# A seminar on binding an anti-sigma regulatory factor

The target is an anti-sigma regulatory factor (Ser/Thr protein kinase) from Roseovarius, possibly one domain of it.

Target sequence: MRQDGAPLVPRQRPRAVTPETAAQRLSLSTPASDLAVRDVLARIRSWLHASALTDEDRGTVEIVLAEALNNIVEHAYPADAPGEIRLDLALDQARLVCVLSDHGTALPGLRPPDGTLPAHDVARDALPEGGFGWFLIRDLADRIDYRRAAGWNHLSLELRHSRL

Starting design, a 71-residue minibinder: HKEEMHEKLWDLIDRFKEVQKIKNPEEKKEEAKEVLKDLREYRKEFGEYFSDRVKRVADYLERKLEEIINS

Computed backbone of the complex, before any changes:
Amino acid sequence: MRQDGAPLVPRQRPRAVTPETAAQRLSLSTPASDLAVRDVLARIRSWLHASALTDEDRGTVEIVLAEALNNIVEHAYPADAPGEIRLDLALDQARLVCVLSDHGTALPGLRPPDGTLPAHDVARDALPEGGFGWFLIRDLADRIDYRRAAGWNHLSLELRHSRL
Amino acid sequence: HKEEMHEKLWDLIDRFKEVQKIKNPEEKKEEAKEVLKDLREYRKEFGEYFSDRVKRVADYLERKLEEIINS
């Protein structure tokens, strides 16, 4: 008699975008500076315009990636010694998957901020705008994963198409 | 100015998140109208001082609240 001892760990993992799914891809590396991020965002905008995404979906992707890149610039490296940001974008018919990697400081608690009012022990005159960026990322992205491995931060964002 | 502007925006964000949890459609729309009213007063009071990020959040909240009201 066979027992169906189904494991407690779910096997439903993110549907990876692969070359067999006709993915449109962009991979690049850039310094973590305001000027370099501006240039990368222009490159991303052009890449999105080559896609079949609607104007609305392109706008959503631009917001999410701008906030995510700016958060890395603001957090990961000293201002006078910016390090690398690696960006991997993969778009298919169902979703966009974005992976942003940096070799900088780990996120506090090894998790993305929850995008809420800072705790009361934060100085009132120092309420950071980075929390507003995380609110936007969390409300717009369908999936967020963060991983720290071998000294690298990996932020994975999934955005589903709003239409077929 | 800046401290108050940020505190009020966080309050509006928190209220927006609570509206999204409402199950009753009529109650949800009614609460969304209240938040939208206060967001518009917020924009009137602080709009000249918005950073780009604050403006993006305010614009996003307004769009989402209008979608709820018109659903």
């Amino acid at each position: 008699m066979r027992q169906d001892g189904a494991p407690l760990v779910p096997r439903q993992r993110p549907r990876a975008v692969t070359p067999e799914t006709a993915a449109q891809r962009l991979s690049l590396s850039t310094p973590a500076s305001d000027l370099a991020v501006r240039d990368v965002l222009a490159r991303i905008r052009s890449w999105l315009h080559a896609s079949a995404l609607t104007d609305e979906d392109r706008g959503t992707v631009e917001i999410v990636l701008a906030e995510a890149l700016n958060n890395i610039v603001e957090h990961a490296y000293p201002a006078d010694a910016p390090g690398e940001i690696r960006l991997d974008l993969a778009l298919d018919q169902a979703r966009l998957v974005c992976v942003l990697s940096d070799h900088g400081t780990a996120l506090p608690g090894l998790r993305p901020p929850d995008g809420t009012l800072p705790a009361h022990d934060v100085a009132r005159d120092a309420l950071p705008e980075g929390g507003f960026g995380w609110f936007l990322i969390r409300d717009l992205a369908d999936r967020i994963d963060y991983r720290r491995a071998a000294g690298w931060n990996h932020l994975s964002l999934e955005l589903r198409h709003s239409r077929l | 100015h800046k401290e108050e502007m940020h505190e009020k925006l966080w309050d509006l964000i928190d209220r927006f998140k609570e509206v999204q949890k409402i199950k009753n459609p009529e109650e949800k729309k009614e609460e969304a109208k209240e938040v939208l009213k206060d967001l518009r007063e917020y924009r009137k009071e602080f709009g000249e001082y918005f950073s780009d990020r604050v403006k993006r959040v305010a614009d996003y909240l307004e769009r989402k609240l209008e979608e709820i009201i018109n659903s």

The structures shown here, and every verdict on binding, come from computation; nobody has measured any of them.

## Helix 1 and helix 3 against the target's F132 and F135

We begin with two mutations made together, F16N on the binder's helix 1 and R53T on its helix 3. The pair is predicted to improve binding by a large margin, and both mutations are carried forward. F16 packs against the target's F135, and N16 makes no lasting contact. R53 forms salt bridges with the target's E67 and E74, hydrogen-bonds to the backbone of E129, and packs on E129, F132 and G133. T53 keeps only a hydrogen bond to E67 and packing on E67 and F132. Elsewhere, binder E7 gains a salt bridge with R124, W10 reaches F135 and R56 reaches I63, while H6 loses its hydrogen bond to E129 and K17 loses one to the backbone of G115. The contacts don't explain so large a gain, and we can't divide the credit. Perhaps R53's charge is dispensable because R56 still pairs with E67.

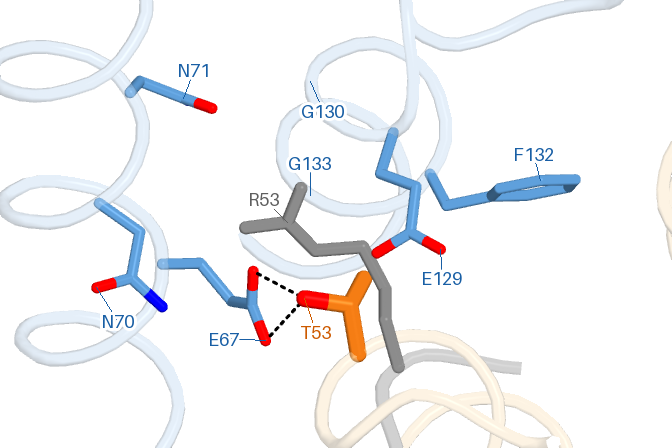
R53T in close-up, old side chain gray and new one orange, with target residues including E67, E129 and F132 in blue. Throughout, dashed lines are the polar contacts of just the one model drawn; only those that persist from model to model count as bonds in the text.

The next design changes one residue near the start of helix 1, H6L. Predicted binding is reduced, so H6 stays. Both side chains pack on the target's F132, so the contact list offers little explanation. One possibility is that leucine gives up histidine's polar, aromatic character in a spot close to the acidic E129.

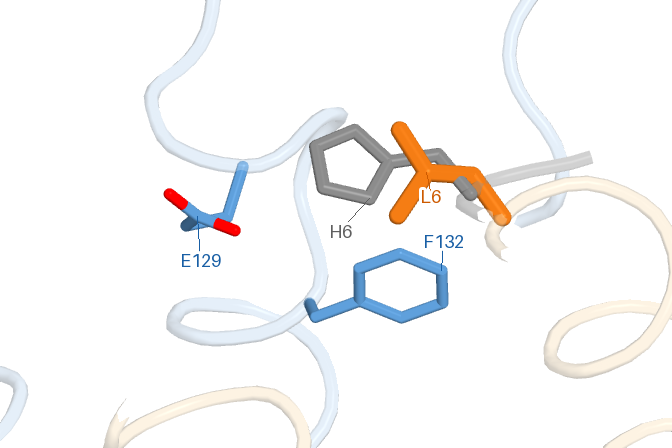
H6L in close-up, with the target's E129 and F132.

Now two mutations on helix 3, V54L and Y60T. Together they are predicted to impair binding, and neither is kept. L54 still packs on the target's F132, just as V54 does. The visible change is at position 60. Y60 lies against F135, L136, D139 and L140 and hydrogen-bonds to D139; T60 only grazes L136 and D139. Threonine is small and has no ring, which probably accounts for the lost contact, though V54L may carry some of the blame.

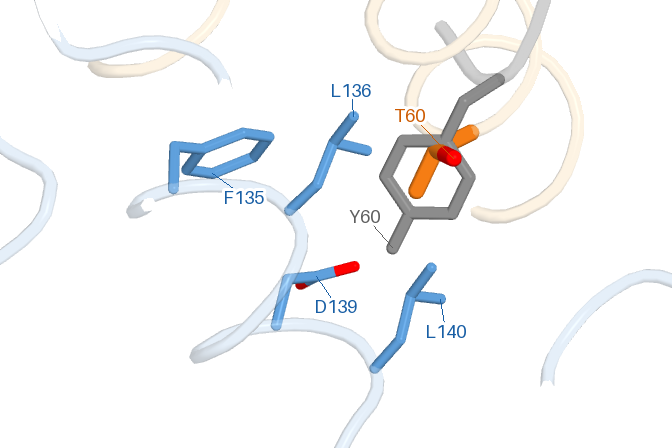
Y60T in close-up, with the target's F135, L136, D139 and L140.

Back on helix 1, the next mutation is W10I. It is predicted to impair binding severely, and the incumbent stands. W10 covers a broad patch of the target: G115, T116 and L117 in a loop, then G131, F132 and F135. I10 keeps F132 and picks up H120 and L127, but loses the rest. H6 regains its hydrogen bond to E129, yet E7 loses its salt bridge with R124 and V57 loses F135. The likely reason is size: isoleucine is too small to span what the tryptophan spans.

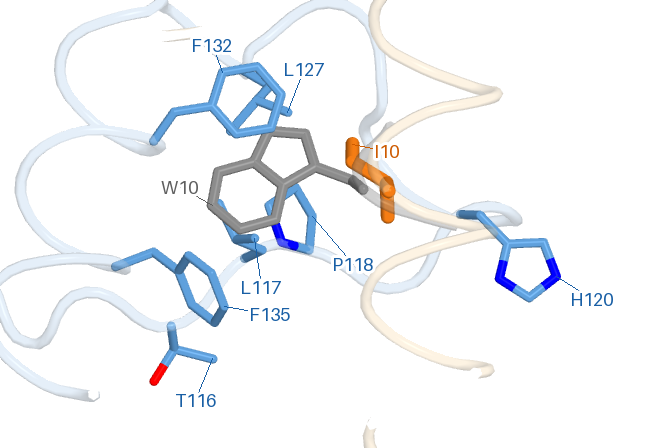
W10I in close-up, with target residues including L117, P118, L127 and F132.

## The far end of helix 3, near D139 and E56

We return to position 60, this time with Y60H alone. Predicted binding is improved, and H60 joins the incumbent. The histidine still packs on the target's F135, L136 and L140 and still hydrogen-bonds to D139. It loses its packing on D139, and E7 loses its salt bridge with R124. So the contacts show no obvious gain. A tentative reason is that histidine stays aromatic and can also carry positive charge, which would suit a neighbour as acidic as D139.

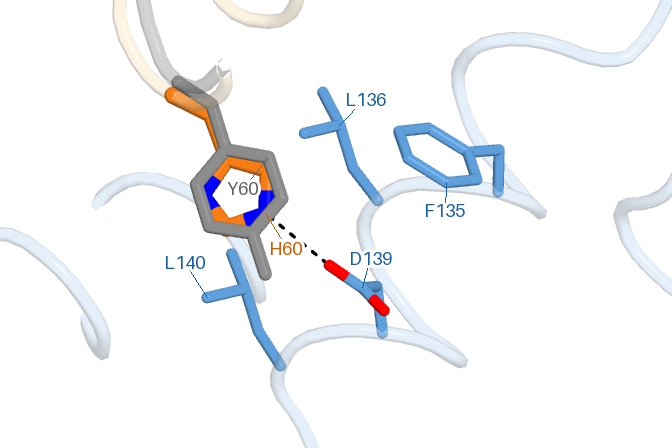
Y60H in close-up, with the target's F135, L136, D139 and L140.

The following design puts the tyrosine back, H60Y, and adds E67M farther along helix 3. Predicted binding is greatly reduced, and both mutations are dropped. Y60 recovers its packing on D139 and keeps its hydrogen bond there. The binder's E67 sits near the target's E56, an unfavourable pairing of like charges; M67 removes it, but only brushes E56 and the target's T60. Meanwhile the whole binder shifts. H6 and L9 come off F132, W10 comes off T116, and the binder's E3 ends up against D125, acid beside acid, while H6 hydrogen-bonds to that residue's backbone. The lost packing on F132 may explain much of the damage. H60Y alone would simply undo the previous step, so the larger drop hints that E67M does harm too.

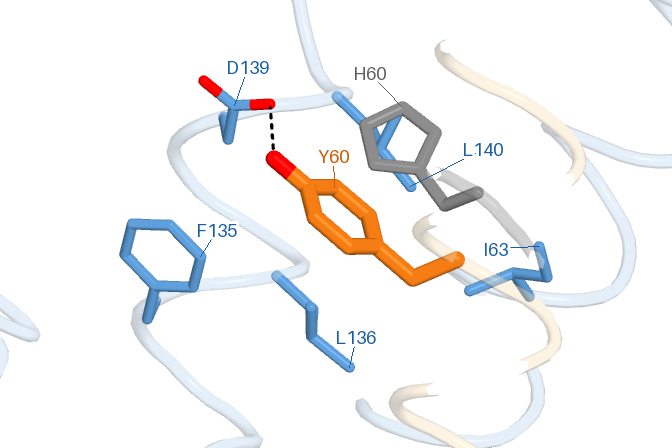
H60Y in close-up, with the target's I63, F135, L136, D139 and L140.

## The middle of helix 3, and position 13 facing it

Next come neighbours on helix 3, R56E and V57F. The pair is predicted to impair binding severely, and the incumbent is unchanged. R56 packs on the target's I63 and forms a salt bridge with E67, while V57 packs on F132, F135 and L136. With both changed, the model can't settle on a placement for the binder, so there are no new contacts to read. Reversing the charge at 56 would set acid against the target's E67, a plausible source of trouble, but V57F is equally open to suspicion.

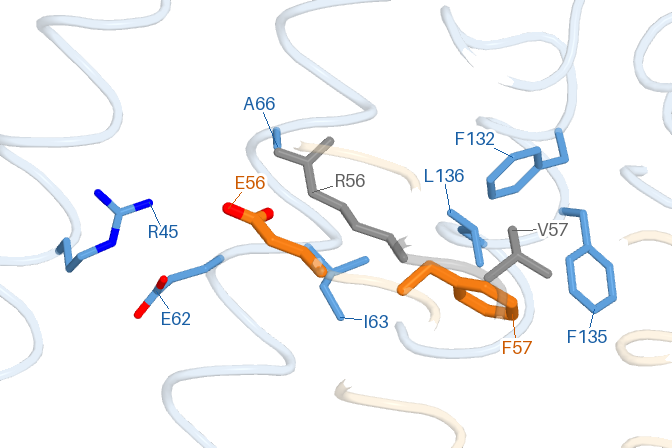
R56E and V57F in close-up, with target residues including I63, F132, F135 and L136.

The next pair is I13F on helix 1 and E67L on helix 3. Predicted binding falls sharply, and neither mutation is kept. I13 packs on the target's F132 and F135, and E67 sits near the like-charged E56. Again the computed placement is too uncertain to show what replaces them. Phenylalanine is bulkier than isoleucine and may crowd that pair of aromatic residues, but the two mutations aren't separated here.

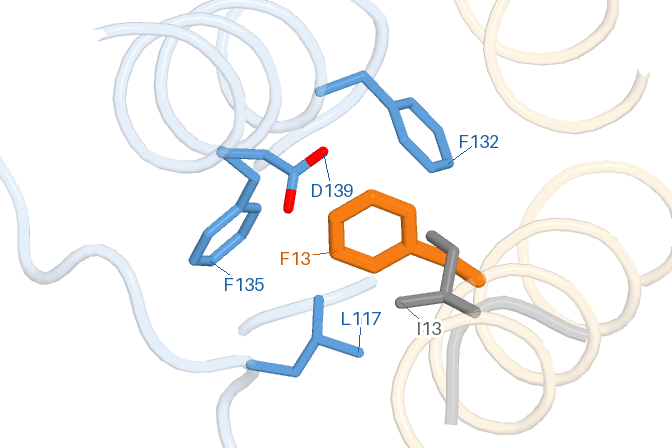
I13F in close-up, with the target's L117, F132, F135 and D139.

Staying at the end of helix 3, we try R63K with E67Q. Predicted binding is essentially unchanged, and the incumbent keeps its own residues. R63 hardly meets the target's I63, whereas K63 packs on E56 and forms a salt bridge with it. Q67 removes the like charge near E56 and touches that residue only lightly. On paper this looks like a gain, yet none is predicted. Perhaps that is because arginine already supplies the same positive charge in this area.

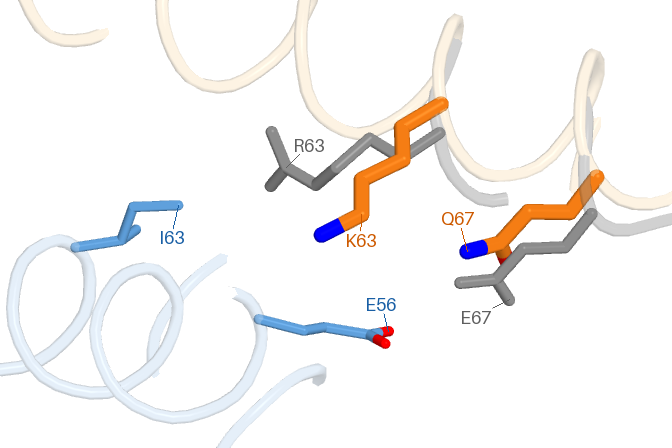
R63K and E67Q in close-up, with the target's E56 and I63.

Then I13W on helix 1 is paired with T53N on helix 3. The combination is predicted to impair binding severely and goes no further. In the incumbent, I13 packs on F132 and F135, while T53 hydrogen-bonds to the target's E67 and packs on E67, E129 and F132. The model finds no dependable placement for the variant, so its contacts can't be compared. Tryptophan is much larger than isoleucine and may not fit, but T53N can't be cleared.

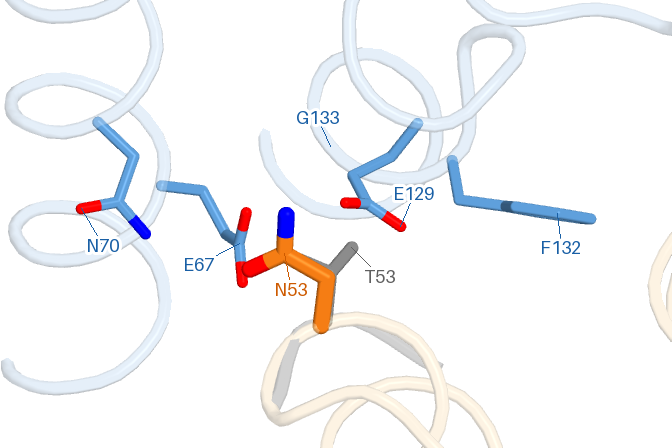
T53N in close-up, the variant laid onto the earlier design's pose, with target residues including E67, E129 and F132.

Another helix 3 pair follows, V57I and L61N. Predicted binding is much reduced, and both are set aside. V57 packs on F132, F135 and L136, and L61 lightly meets F135. Here too the variant's position is unresolved. L61N puts a polar group beside an aromatic residue, which is a reasonable suspect, but the pair alone can't tell us which mutation matters.

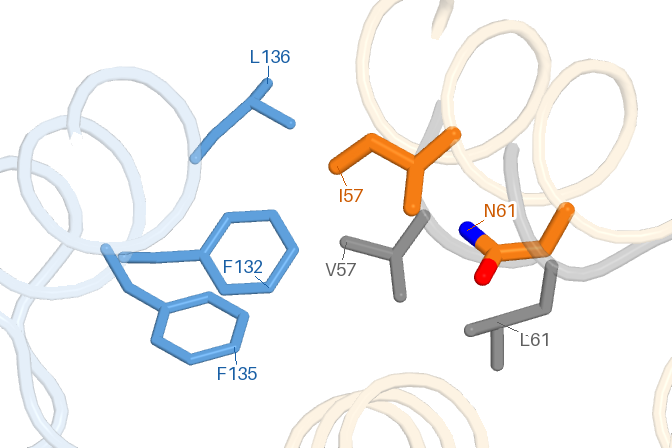
V57I and L61N in close-up, with the target's F132, F135 and L136.

So here is V57I by itself. It is predicted to impair binding severely, and V57 remains. This mutation is therefore harmful without any help from L61N, whose own effect stays unknown. The surprise is that I57 packs on the same three target residues, F132, F135 and L136. H6 even gains a hydrogen bond and packing on E129, while T53 loses its packing there. The contact list doesn't explain the loss; a slightly larger side chain in a tight place is one guess.

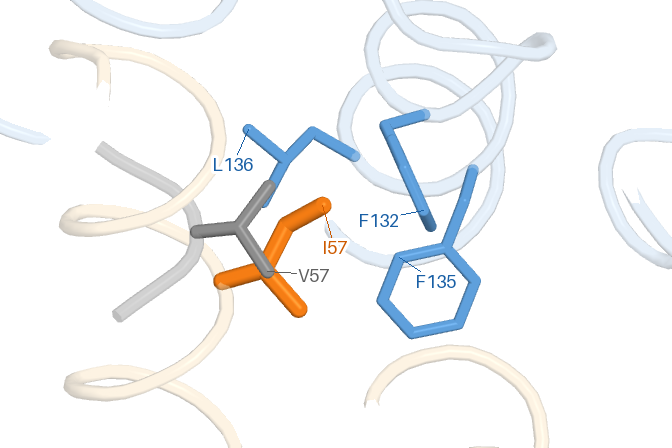
V57I in close-up, with the target's F132, F135 and L136.

One residue earlier, R56V is also tested alone. Predicted binding is again greatly reduced, and the arginine stays. V56 still packs on the target's I63 and adds L136, but it can't replace the salt bridge with E67. V57 also loses its contact with F132. The probable lesson is about charge: a basic side chain answers the acidic E67, and a greasy one does not.

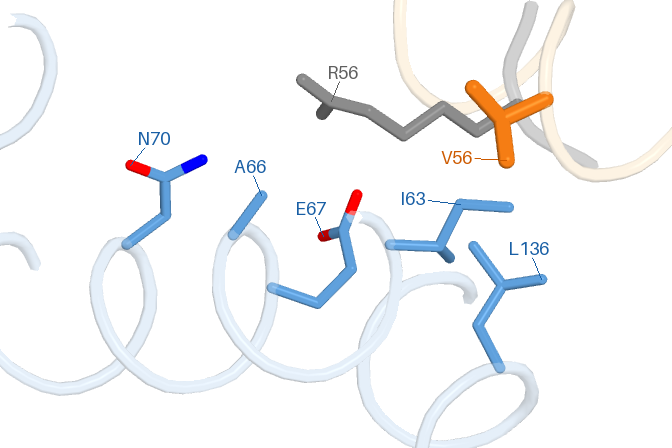
R56V in close-up, with the target's I63, A66, E67, N70 and L136.

## The loop at S51 and the core between the helices

The next design combines I13V on helix 1 with S51N in the loop before helix 3. Predicted binding is about the same, so nothing is carried forward. V13 keeps F135 but loses F132, while K17 gains packing on F135. N51 preserves the hydrogen bond that S51 makes to the target's E129. Both swaps are modest in character, small hydrophobic for hydrophobic and polar for polar, which may be why the pair is tolerated.

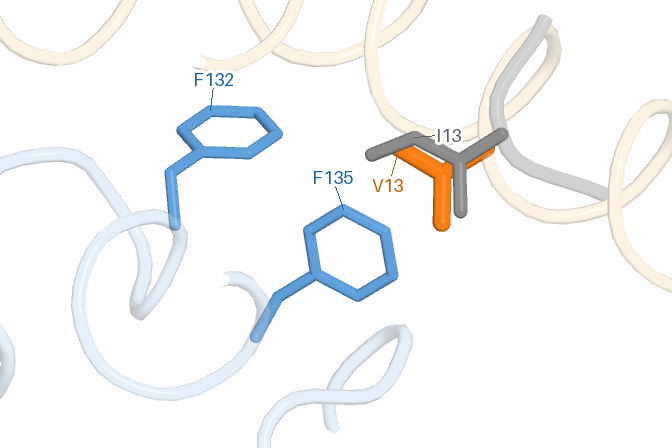
I13V in close-up, with the target's F132 and F135.

Position 57 comes round again, now as V57L. The mutation is predicted to impair binding, though less drastically than V57I, and valine holds its place. L57 packs on the same F132, F135 and L136. Around it, W10 and H60 both lose F135, and T53 loses E129. The larger leucine may be disturbing its neighbours' packing.

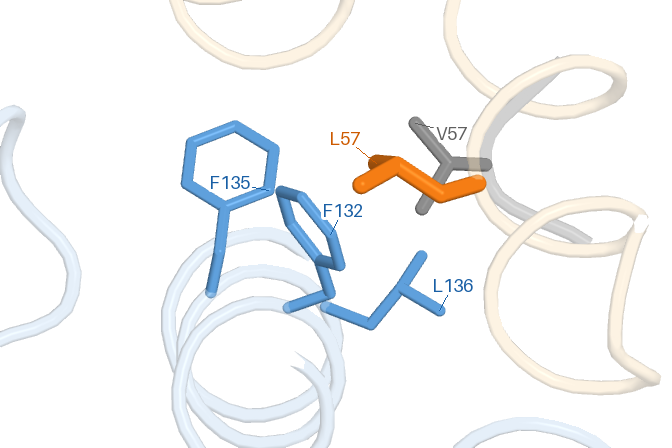
V57L in close-up, with the target's F132, F135 and L136.

On helix 1, W10Y and I13L are made together. Predicted binding drops a long way, and the incumbent is unchanged. Y10 packs on L117, P118, L127 and F132, but gives up the tryptophan's contacts with T116, G131 and F135. L13 keeps both F132 and F135. H60 gains packing on D139, and the binder's E67 moves away from the target's E56, with no predicted benefit overall. Tyrosine is aromatic but smaller than tryptophan, so lost coverage is a fair explanation, with I13L's share unresolved.

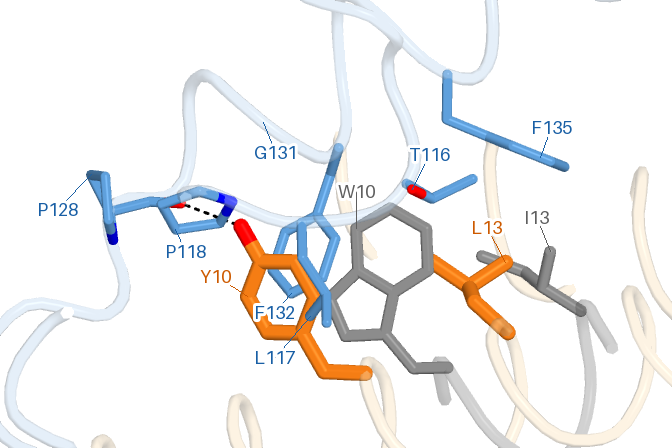
W10Y and I13L in close-up, with target residues including T116, L117, P118, G131 and F132.

## The outer positions of helix 1

Two more helix 1 mutations come as a pair, E3Y and N16Y. Together they are predicted to improve binding, and both enter the incumbent. Neither E3 nor N16 holds a steady contact beforehand. Y3 packs on the target's R124 and L127, and Y16 packs on F135 and D139 and hydrogen-bonds to D139. H6 regains its hydrogen bond to E129 and packs there, and K17 packs on F135. In exchange, W10 loses F135 and T53 loses E129. Two aromatic side chains now make contacts where there were none, which plausibly helps, though we can't say which matters more.

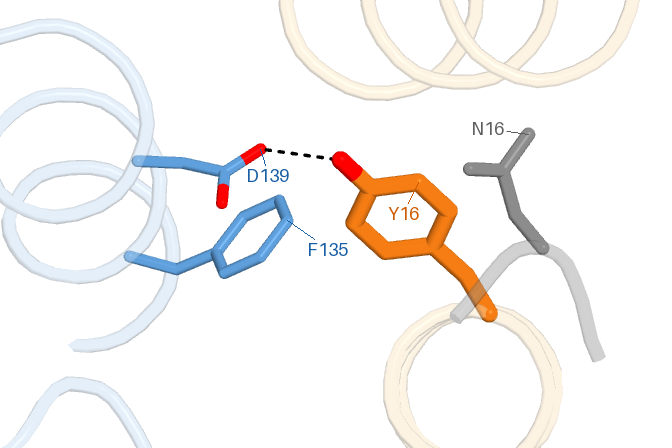
N16Y in close-up, with the target's F135 and D139.

Between those positions sits L9, and the mutation is L9I. It is predicted to impair binding, so leucine stays. Both residues pack on the target's F132, and they are alike in size and polarity. The only listed difference is that H6 loses its hydrogen bond to E129, which may contribute but hardly settles the matter.

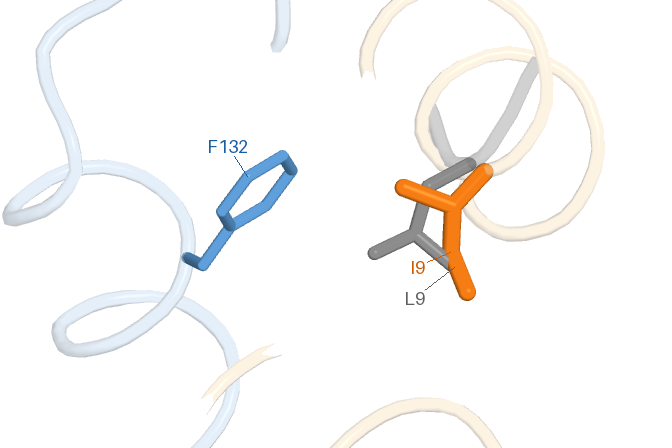
L9I in close-up, with the target's F132.

## The whole interface

The trials end here, and the best design is the incumbent that carries E3Y, F16Y, R53T and Y60H relative to the start. Its predicted binding is far better than the starting design's, and the model places it with confidence.

Final design: HKYEMHEKLWDLIDRYKEVQKIKNPEEKKEEAKEVLKDLREYRKEFGEYFSDTVKRVADHLERKLEEIINS

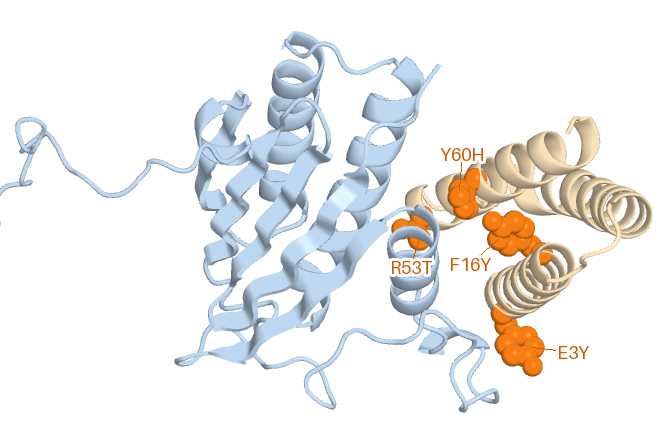
The whole final complex, target pale blue and binder pale orange, with the side chains that differ from the start as orange spheres.

## What this target wants from a binder

The predictions favor two helices closing over the target's F132 and F135. On helix 1, position 10 calls for tryptophan: isoleucine alone fares much worse, and tyrosine does too, though alongside I13L. Position 9 prefers leucine to isoleucine, and position 6 prefers histidine to leucine. Position 13 seems to want a modest hydrophobic residue. Isoleucine serves, valine appears tolerable, and the designs with phenylalanine or tryptophan fail, always with a second mutation present.

On helix 3, position 57 is the strictest. Valine is favored, and isoleucine and leucine are both worse alone despite touching the same residues, so a matching contact list is no guarantee. Position 56 needs a positive charge facing the target's E67; valine fails there, and glutamate fails in company with V57F.

Near D139, the predictions favor aromatic side chains that can also hydrogen-bond. Histidine beats tyrosine at 60, and tyrosine at 16 arrives in a successful pair. Y3 comes in that same pair, so its own worth is unproven, as is that of T53, which enters together with F16N.

What to avoid is extra bulk at 57, a shrunken side chain at 10, and the loss of positive charge at 56. Be wary, too, of the obvious repair at the binder's E67. It sits near the target's E56, yet no design that replaces it is predicted to do better, although each of those designs carries another mutation as well.